Client: My target is an anti-sigma factor antagonist from Acidobacteriota: MRSDWAWGGVMGLDISIREAGHVRILDLQGRLIIGAEADRLQTELRRLIENGYRQIVVNLSCVEQIDSTGISTLVRNSTGLVRAGGSLKLVCPAGRVRDALEVTRLVSAIPTFNDEPQALASLRPAGPLSFS

The starting design is a 72-residue minibinder: PSKKDFDEFYSNVLKAFKKHGLPSEFIEAFRKAGSLGNSPYLMELLAADAEYEEIFLDVLDKEFDKFLEKNR

Structure prediction before any mutation:
């Protein structure tokens, strides 16, 4: 079995976490599929939610593949955040993963944006006091 | 994937939603989701009832896997 980076192979899923005020942004790279990949995302989301973060953006722009388990992970955490008074938003530009989200109607169920600025703007109240 | 493949997927999904007891309000929200833009309404319905969430995910898991296998 040969899967190391020396062969130019795709690593499973890498997750980097950034901050934008009270918002936590997860930058995913690789594949969001059944196995260690989906488990890694679930672990990071659980950790953030347990630590009290309620405004979460999952950036799928560098995700090359998604399956039904990846979709399930996104939906369950989105419903969980809604129940807790928070929200989960997606950044997903056009591509194969966006097509999968459109086929399953998830781009409407989970608010999905082409870029991060639009996703972040959706998490702030409209009006003159939205800058803080 | 062709328009026929998408139409078959949606027909199967909607049929399964009805078979497993999702209410017409939910099925209509799902049908309209493609034309509503970024609306949280469908997610609010899923979050309101864990049984709806489980049925939704079980149906999508089966039908999306079939769709992926047919169109890989």
């Amino acid at each position: 079995m040969r899967s190391d980076w020396a062969w130019g192979g795709v690593m499973g899923l890498d997750i980097s976490i950034r901050e934008a005020g009270h918002v936590r942004i997860l930058d995913l790279q690789g594949r969001l599929i059944i196995g260690a990949e989906a488990d890694r995302l679930q672990t990071e989301l659980r950790r953030l939610i347990e630590n009290g973060y309620r405004q979460i953006v999952v950036n799928l722009s560098c995700v090359e593949q998604i399956d039904s388990t990846g979709i399930s992970t996104l939906v369950r955490n989105s419903t969980g955040l809604v129940r807790a008074g928070g929200s989960l938003k997606l950044v997903c530009p056009a591509g194969r993963v966006r097509d999968a989200l459109e086929v399953t109607r998830l781009v409407s169920a989970i608010p999905t944006f082409n870029d991060e600025p639009q996703a972040l703007a959706s998490l702030r109240p409209a009006g003159p006091l939205s800058f803080s | 994937p062709s328009k026929k493949d998408f139409d078959e997927f949606y027909s199967n999904v909607l049929k399964a939603f009805k078979k497993h007891g999702l209410p017409s309000e939910f099925i209509e929200a799902f049908r309209k989701a493609g034309s509503l833009g970024n609306s949280p309404y469908l997610m609010e319905l899923l979050a309101a009832d864990a049984e709806y969430e489980e049925i939704f995910l079980d149906v999508l898991d089966k039908e999306f896997d079939k769709f992926l296998e047919k169109n890989r």

How does it sit?

Consultant: The binder's first two helices meet the target around Val103 and Arg105, and its third lies against target Thr79, Val82 and Ala109. Its fourth follows the target helix running from Ser68 to Arg83. All structures and outcomes here are computed rather than measured, so they could be mistaken.

Client: Binder Glu53 hydrogen-bonds to target Thr79 and forms a salt bridge with Arg83. Would dropping E53Y from the panel mean missing a better binder?

Consultant: No, predicted binding falls sharply, and no reliable pose emerges. Tyrosine is bulky and uncharged, so it probably cannot replace the carboxylate beside that arginine.

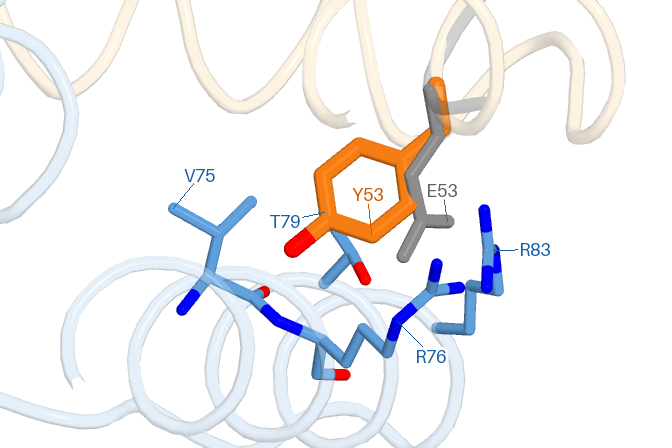
E53Y overlaid on the parent pose, with the old side chain gray, the new one orange, and target residues including Thr79 and Arg83 blue. Only one of the repeated predictions is pictured each time, with dashes for its possible hydrogen bonds; only those that persist from model to model count as bonds in the text.

Client: Binder Ser39, in a loop, grazes target Ser108 and Ala109. Does S39I retain less affinity than the parent sequence, our best so far?

Consultant: Yes, far less is predicted, and its placement is uncertain. A branched hydrophobic side chain may crowd this loop, though such faint contacts do not establish a cause.

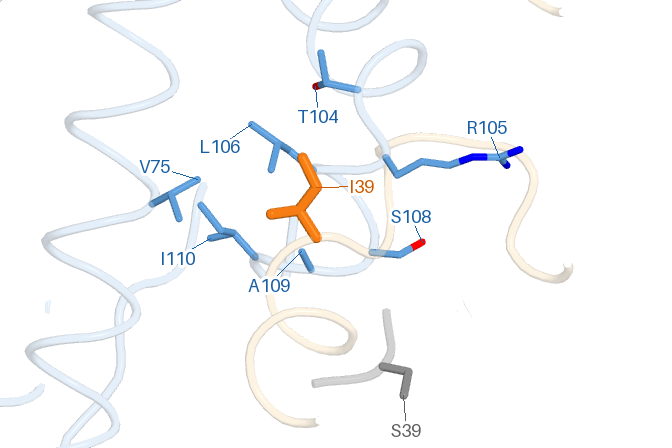
S39I overlaid on the parent pose, near target Ser108 and Ala109.

Client: How does D49R with E53A compare? Binder Asp49 has no lasting target contact, while Glu53 holds target Thr79 and Arg83.

Consultant: It falls short in predicted affinity. Neither new residue engages the target steadily, and binder Leu46 loses its backbone hydrogen bond to target Arg83. Removing the acid is a likely cause, though the added positive charge could contribute.

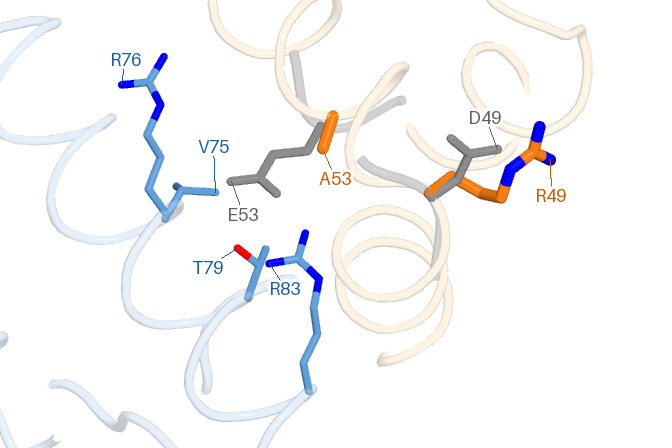
E53A and D49R, with target Arg76, Thr79 and Arg83.

Client: Binder Ala50 only brushes target Arg83. Would I miss a better binder by skipping A50S?

Consultant: No, it is predicted to bind about the same. Serine also just brushes the arginine, so its hydroxyl apparently adds little.

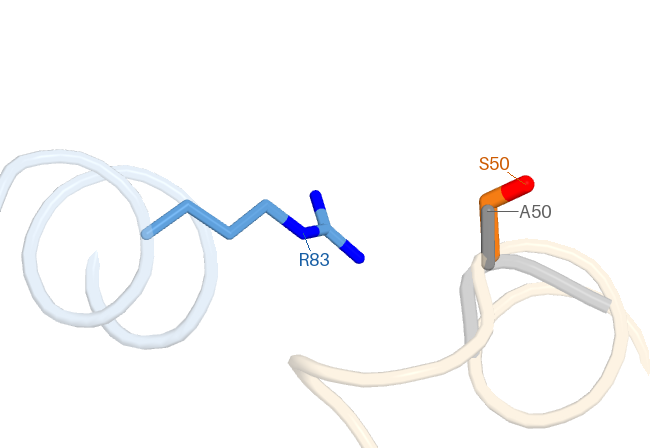
A50S beside target Arg83.

Client: Does E53K with L68E lose affinity? Binder Glu53 pairs with target Arg83, and binder Leu68 lightly touches target Asp67.

Consultant: Yes, it is predicted to retain less, and the pose changes. Lys53 meets target Val82 and its backbone, while Glu68 bonds to target Ser72 and Arg76. That new salt bridge seemingly cannot offset putting a positive charge where Arg83 had an acidic partner.

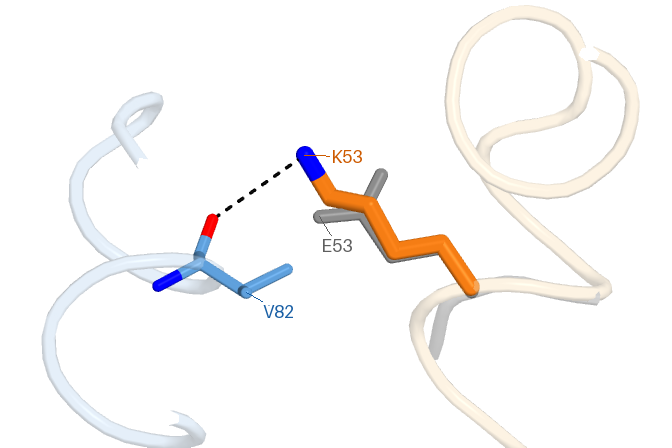
E53K near target Val82, with the old binder overlaid on the new pose.

Client: Binder Ala33 bonds through its backbone to target Ser108, and Phe64 nestles among target Asp67, Ser68, Ile71, Ala100, Val103 and Thr104. How does A33R with F64M compare?

Consultant: Its predicted affinity is lower. Arg33 sits against target Arg105, bringing like charges together, and Met64 keeps only target Ser68, Ile71 and Thr104. Repulsion and poorer filling are both plausible causes.

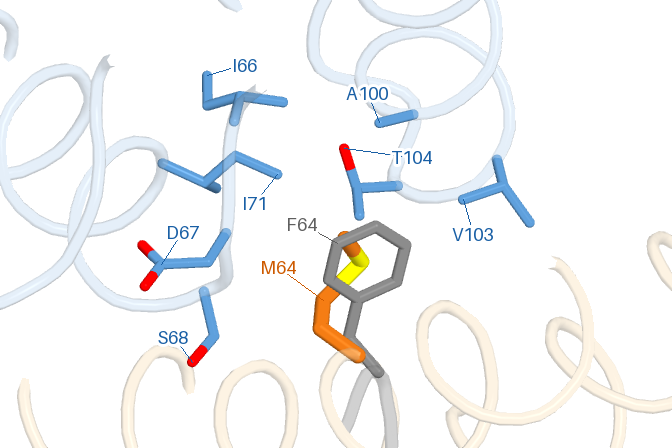
F64M among target Ser68, Ile71, Ala100, Val103 and Thr104.

Client: I'm tempted to drop F30L with E54I. Binder Phe30 rests on target Arg105, and Glu54 pairs with target Arg76. Would I lose a better binder?

Consultant: No, predicted binding declines. Neither replacement keeps a steady contact, and binder Tyr10 loses its hydrogen bonds to the target backbone, although binder Asp7 gains a salt bridge to Arg105. The target's arginines probably prefer the ring and the acid to aliphatic side chains.

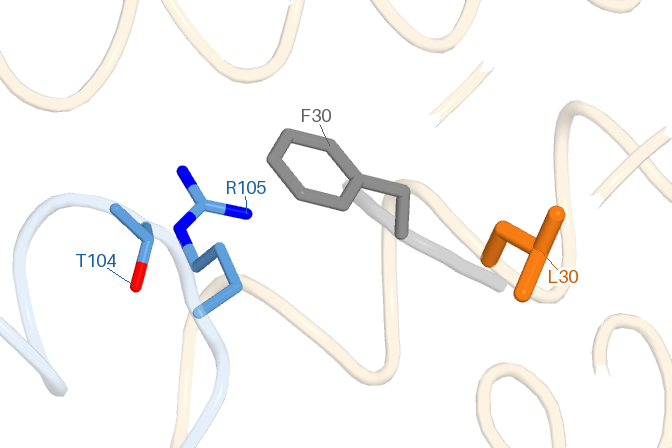
F30L near target Thr104 and Arg105.

Client: Binder Leu46 bonds through its backbone to target Arg83, and Asp61 hydrogen-bonds to target Ser68. Does L46T with D61Y retain less affinity?

Consultant: Yes, much less is predicted, with no dependable pose. Threonine may unsettle the third helix, or tyrosine may be too large beside target Ser68; I cannot separate the two.

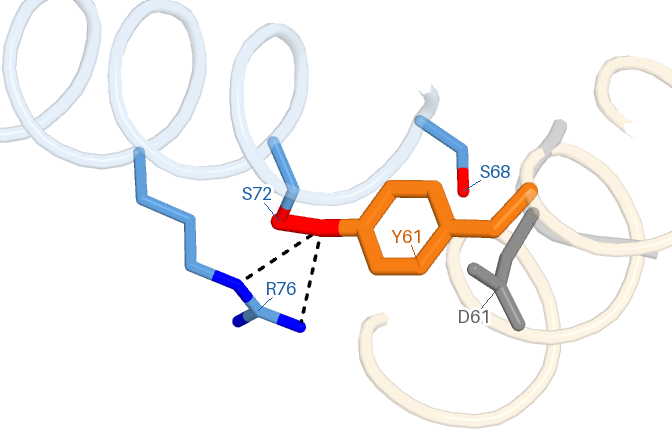
D61Y with target Ser68, Ser72 and Arg76.

Client: How does R31E with F64W compare? Binder Arg31 skims target Arg105, and Phe64 fills the patch between target Ile71 and Val103.

Consultant: It falls short in the predictions. Glu31 finds no steady partner, and binder Tyr10 again loses its bonds to the target backbone. Trp64, like methionine, misses target Ala100 and Val103, suggesting that shape matters more here than bulk.

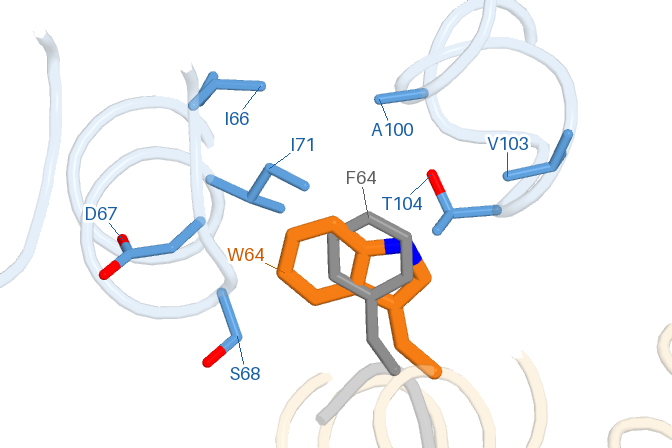
F64W among target Ser68, Ile71, Ala100, Val103 and Thr104.

Client: Binder Asp61 touches and hydrogen-bonds to target Ser68. Would leaving out D61A cost me a better binder?

Consultant: Yes, keep it; it is predicted to bind better and becomes the parent sequence. Ala61 only grazes target Ser68 and Ser72, while elsewhere binder Phe9 gains target Thr104 and binder Asn38 gains target Pro111. Alanine suits a helix and may avoid the cost of partly burying a charge.

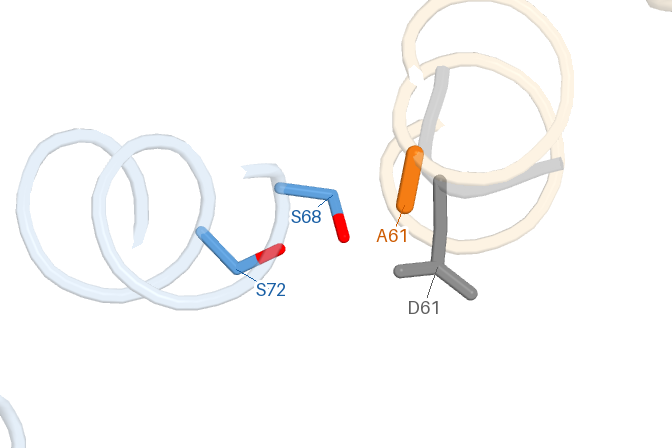
D61A beside target Ser68 and Ser72.

Client: Binder Ala47 lies against target Thr79 and Val82, with a backbone bond to Arg83, and Leu60 touches target Thr104. Does A47G with L60F lose affinity?

Consultant: Yes, the predicted loss is large. Gly47 keeps only the backbone bond, while Phe60 adds target Ile71 and binder Phe9 loses target Val103 and Thr104. Glycine may loosen the helix, and the larger ring may displace its neighbors.

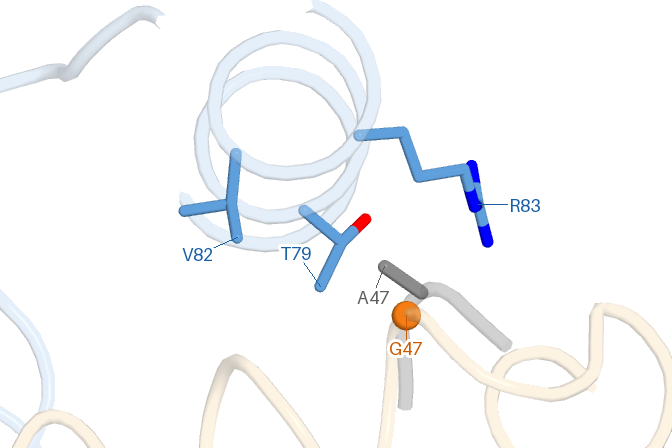
A47G with target Thr79, Val82 and Arg83.

Client: How does F56Y with L60Q compare? Binder Phe56 now barely reaches target Val75, and Leu60 rests on target Thr104.

Consultant: Its predicted affinity is far lower. Tyr56 meets target Val75 and bonds to the Thr104 backbone, and Gln60 still touches Thr104. These contacts do not explain the drop, though burying polar groups in a greasy region could.

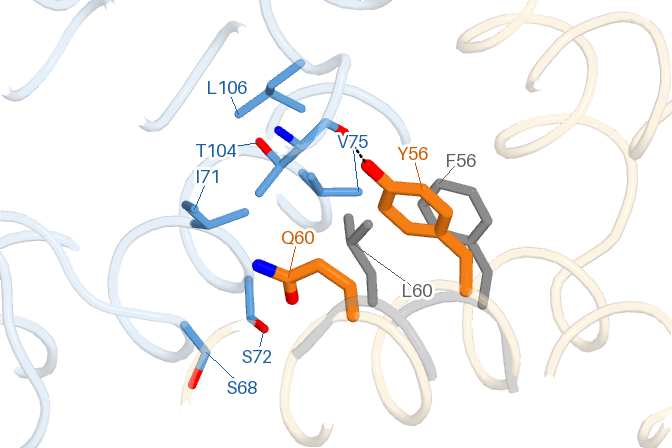
F56Y and L60Q, with target Val75, Thr104 and Leu106.

Client: Binder Asp58 has no consistent target contact. Would omitting D58K mean missing a better binder?

Consultant: No, predicted binding is about level. Lys58 also stays clear of the target, which is probably why reversing the charge matters little.

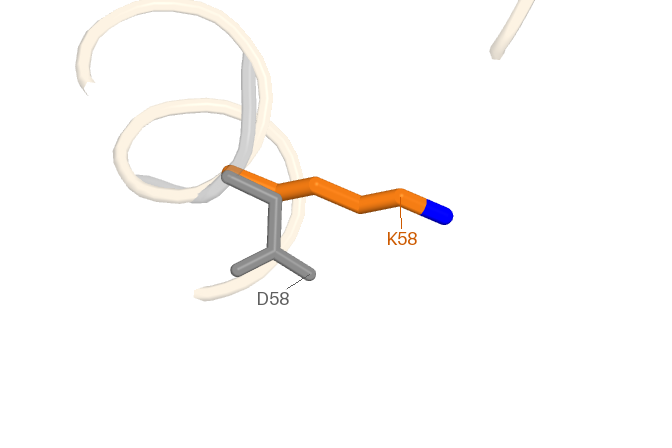
D58K, with no target residue near enough to draw.

Client: Binder Met43 touches target Val75, Ser78, Ala109 and Ile110, and Phe64 occupies the patch between target Ile71 and Val103. Does M43I with F64Y retain less affinity?

Consultant: No, it is predicted to hold more, and both replacements join the parent sequence. Ile43 trades target Val75 for Thr79. Tyr64 lets go of target Asp67 but keeps Ala100 and Val103, which methionine and tryptophan miss. A similarly shaped ring and a less flexible side chain at 43 may each help, but neither is tested alone.

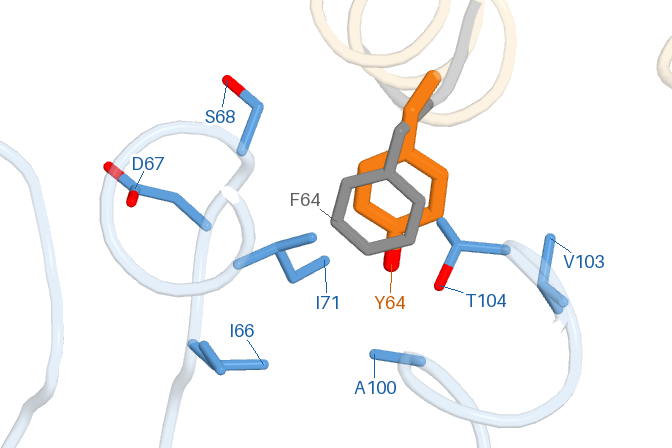
F64Y among target Ser68, Ile71, Ala100, Val103 and Thr104.

Client: Binder Tyr10 bonds to the backbone of target Val103 and leans on Val103 and Arg105. How does Y10R compare?

Consultant: It falls far short in predicted affinity. Arg10 loses that bond and lies against target Arg105, while binder Ile43 loses target Ala109 and Ile110. Repulsion between the arginines probably compounds the loss of the ring.

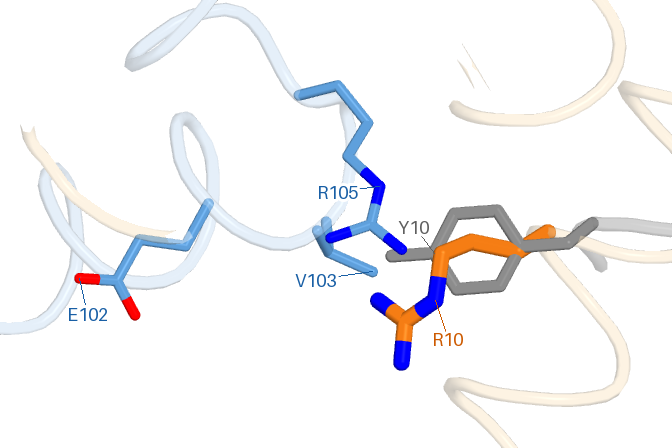
Y10R near target Glu102, Val103 and Arg105.

Client: Binder Phe30 rests on target Arg105, which Gly34 just grazes. If I drop F30W with G34A, do I miss a better binder?

Consultant: Yes, predicted binding improves, and both enter the parent sequence. Trp30 covers target Thr104 and Arg105 and bonds to the Thr104 backbone, while Ala34 brushes target Ser108. Binder Phe56 and Leu60 also gain target Leu106. The indole offers a broad face and a hydrogen-bond donor, and alanine may steady the helix, so credit could be shared.

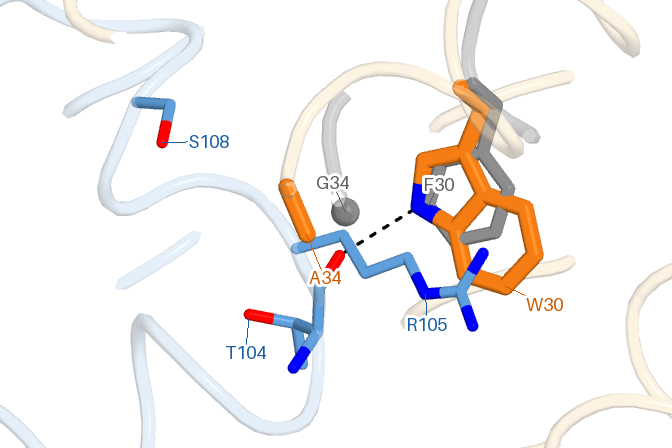
F30W and G34A, with target Thr104, Arg105 and Ser108.

Client: Binder Trp30 holds target Thr104 and Arg105, and Leu57 sits among target Ser72, Val75 and Arg76. Does W30Y with L57F retain less affinity?

Consultant: Yes, far less is predicted. Tyr30 preserves tryptophan's contacts, but Phe57 loses target Ser72, and binder Asn38 and Ile43 lose target Pro111 and Ile110, respectively. That hints at a poorly fitting ring at 57, without clearing the tyrosine.

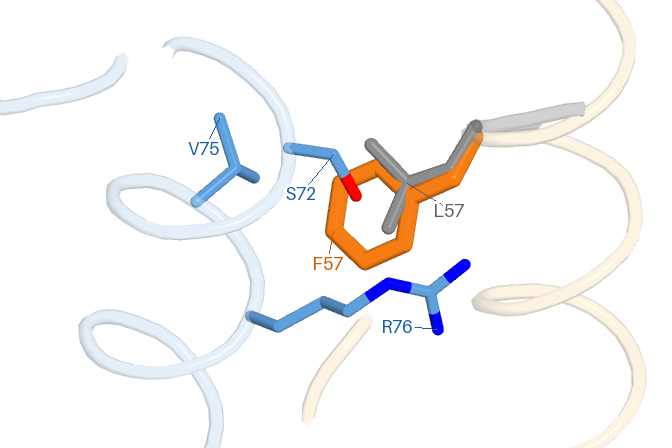
L57F with target Ser72, Val75 and Arg76.

Client: Which design comes out best overall?

Consultant: The one carrying F30W, G34A, M43I, D61A and F64Y. It has a confidently modelled interface and is predicted to bind far better than the start: PSKKDFDEFYSNVLKAFKKHGLPSEFIEAWRKAASLGNSPYLIELLAADAEYEEIFLDVLAKEYDKFLEKNR

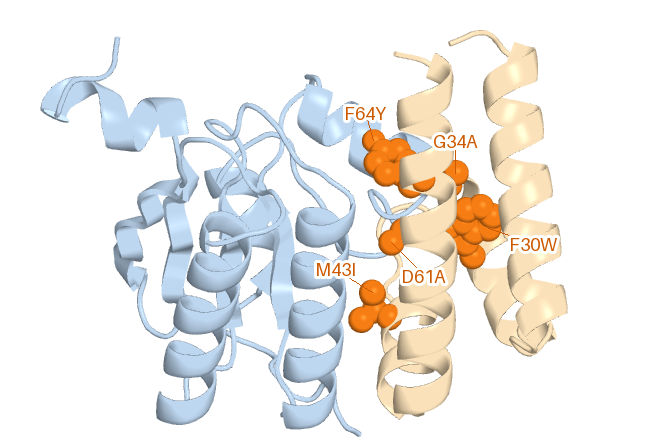
The final complex, with the target pale blue, the binder pale orange and the side chains changed from the start as orange spheres.

Client: What does this target want from a binder?

Consultant: The predictions favor aromatic residues around the target's Val103 to Arg105 stretch: phenylalanines at binder positions 6, 9 and 67, and Tyr10 and Trp30, which also bond to the target backbone. Binder position 64 seems to need a single six-membered ring reaching from target Ile71 to Val103.

They also favor closely fitting hydrophobic side chains at binder Ile43, Ala47, Phe56, Leu57 and Leu60, with alanine at 61. Binder Glu53 and Glu54 supply acids for target Arg83 and Arg76, while positions 50 and 58 tolerate the replacements tried.

The clearest things to avoid, by these predictions, are losing the acid at binder position 53, putting isoleucine at 39 and placing arginine at 10 beside target Arg105. Larger rings at 57, 60 or 61 and polar groups at 56 or 60 also look unfavorable, though that evidence comes only from paired replacements.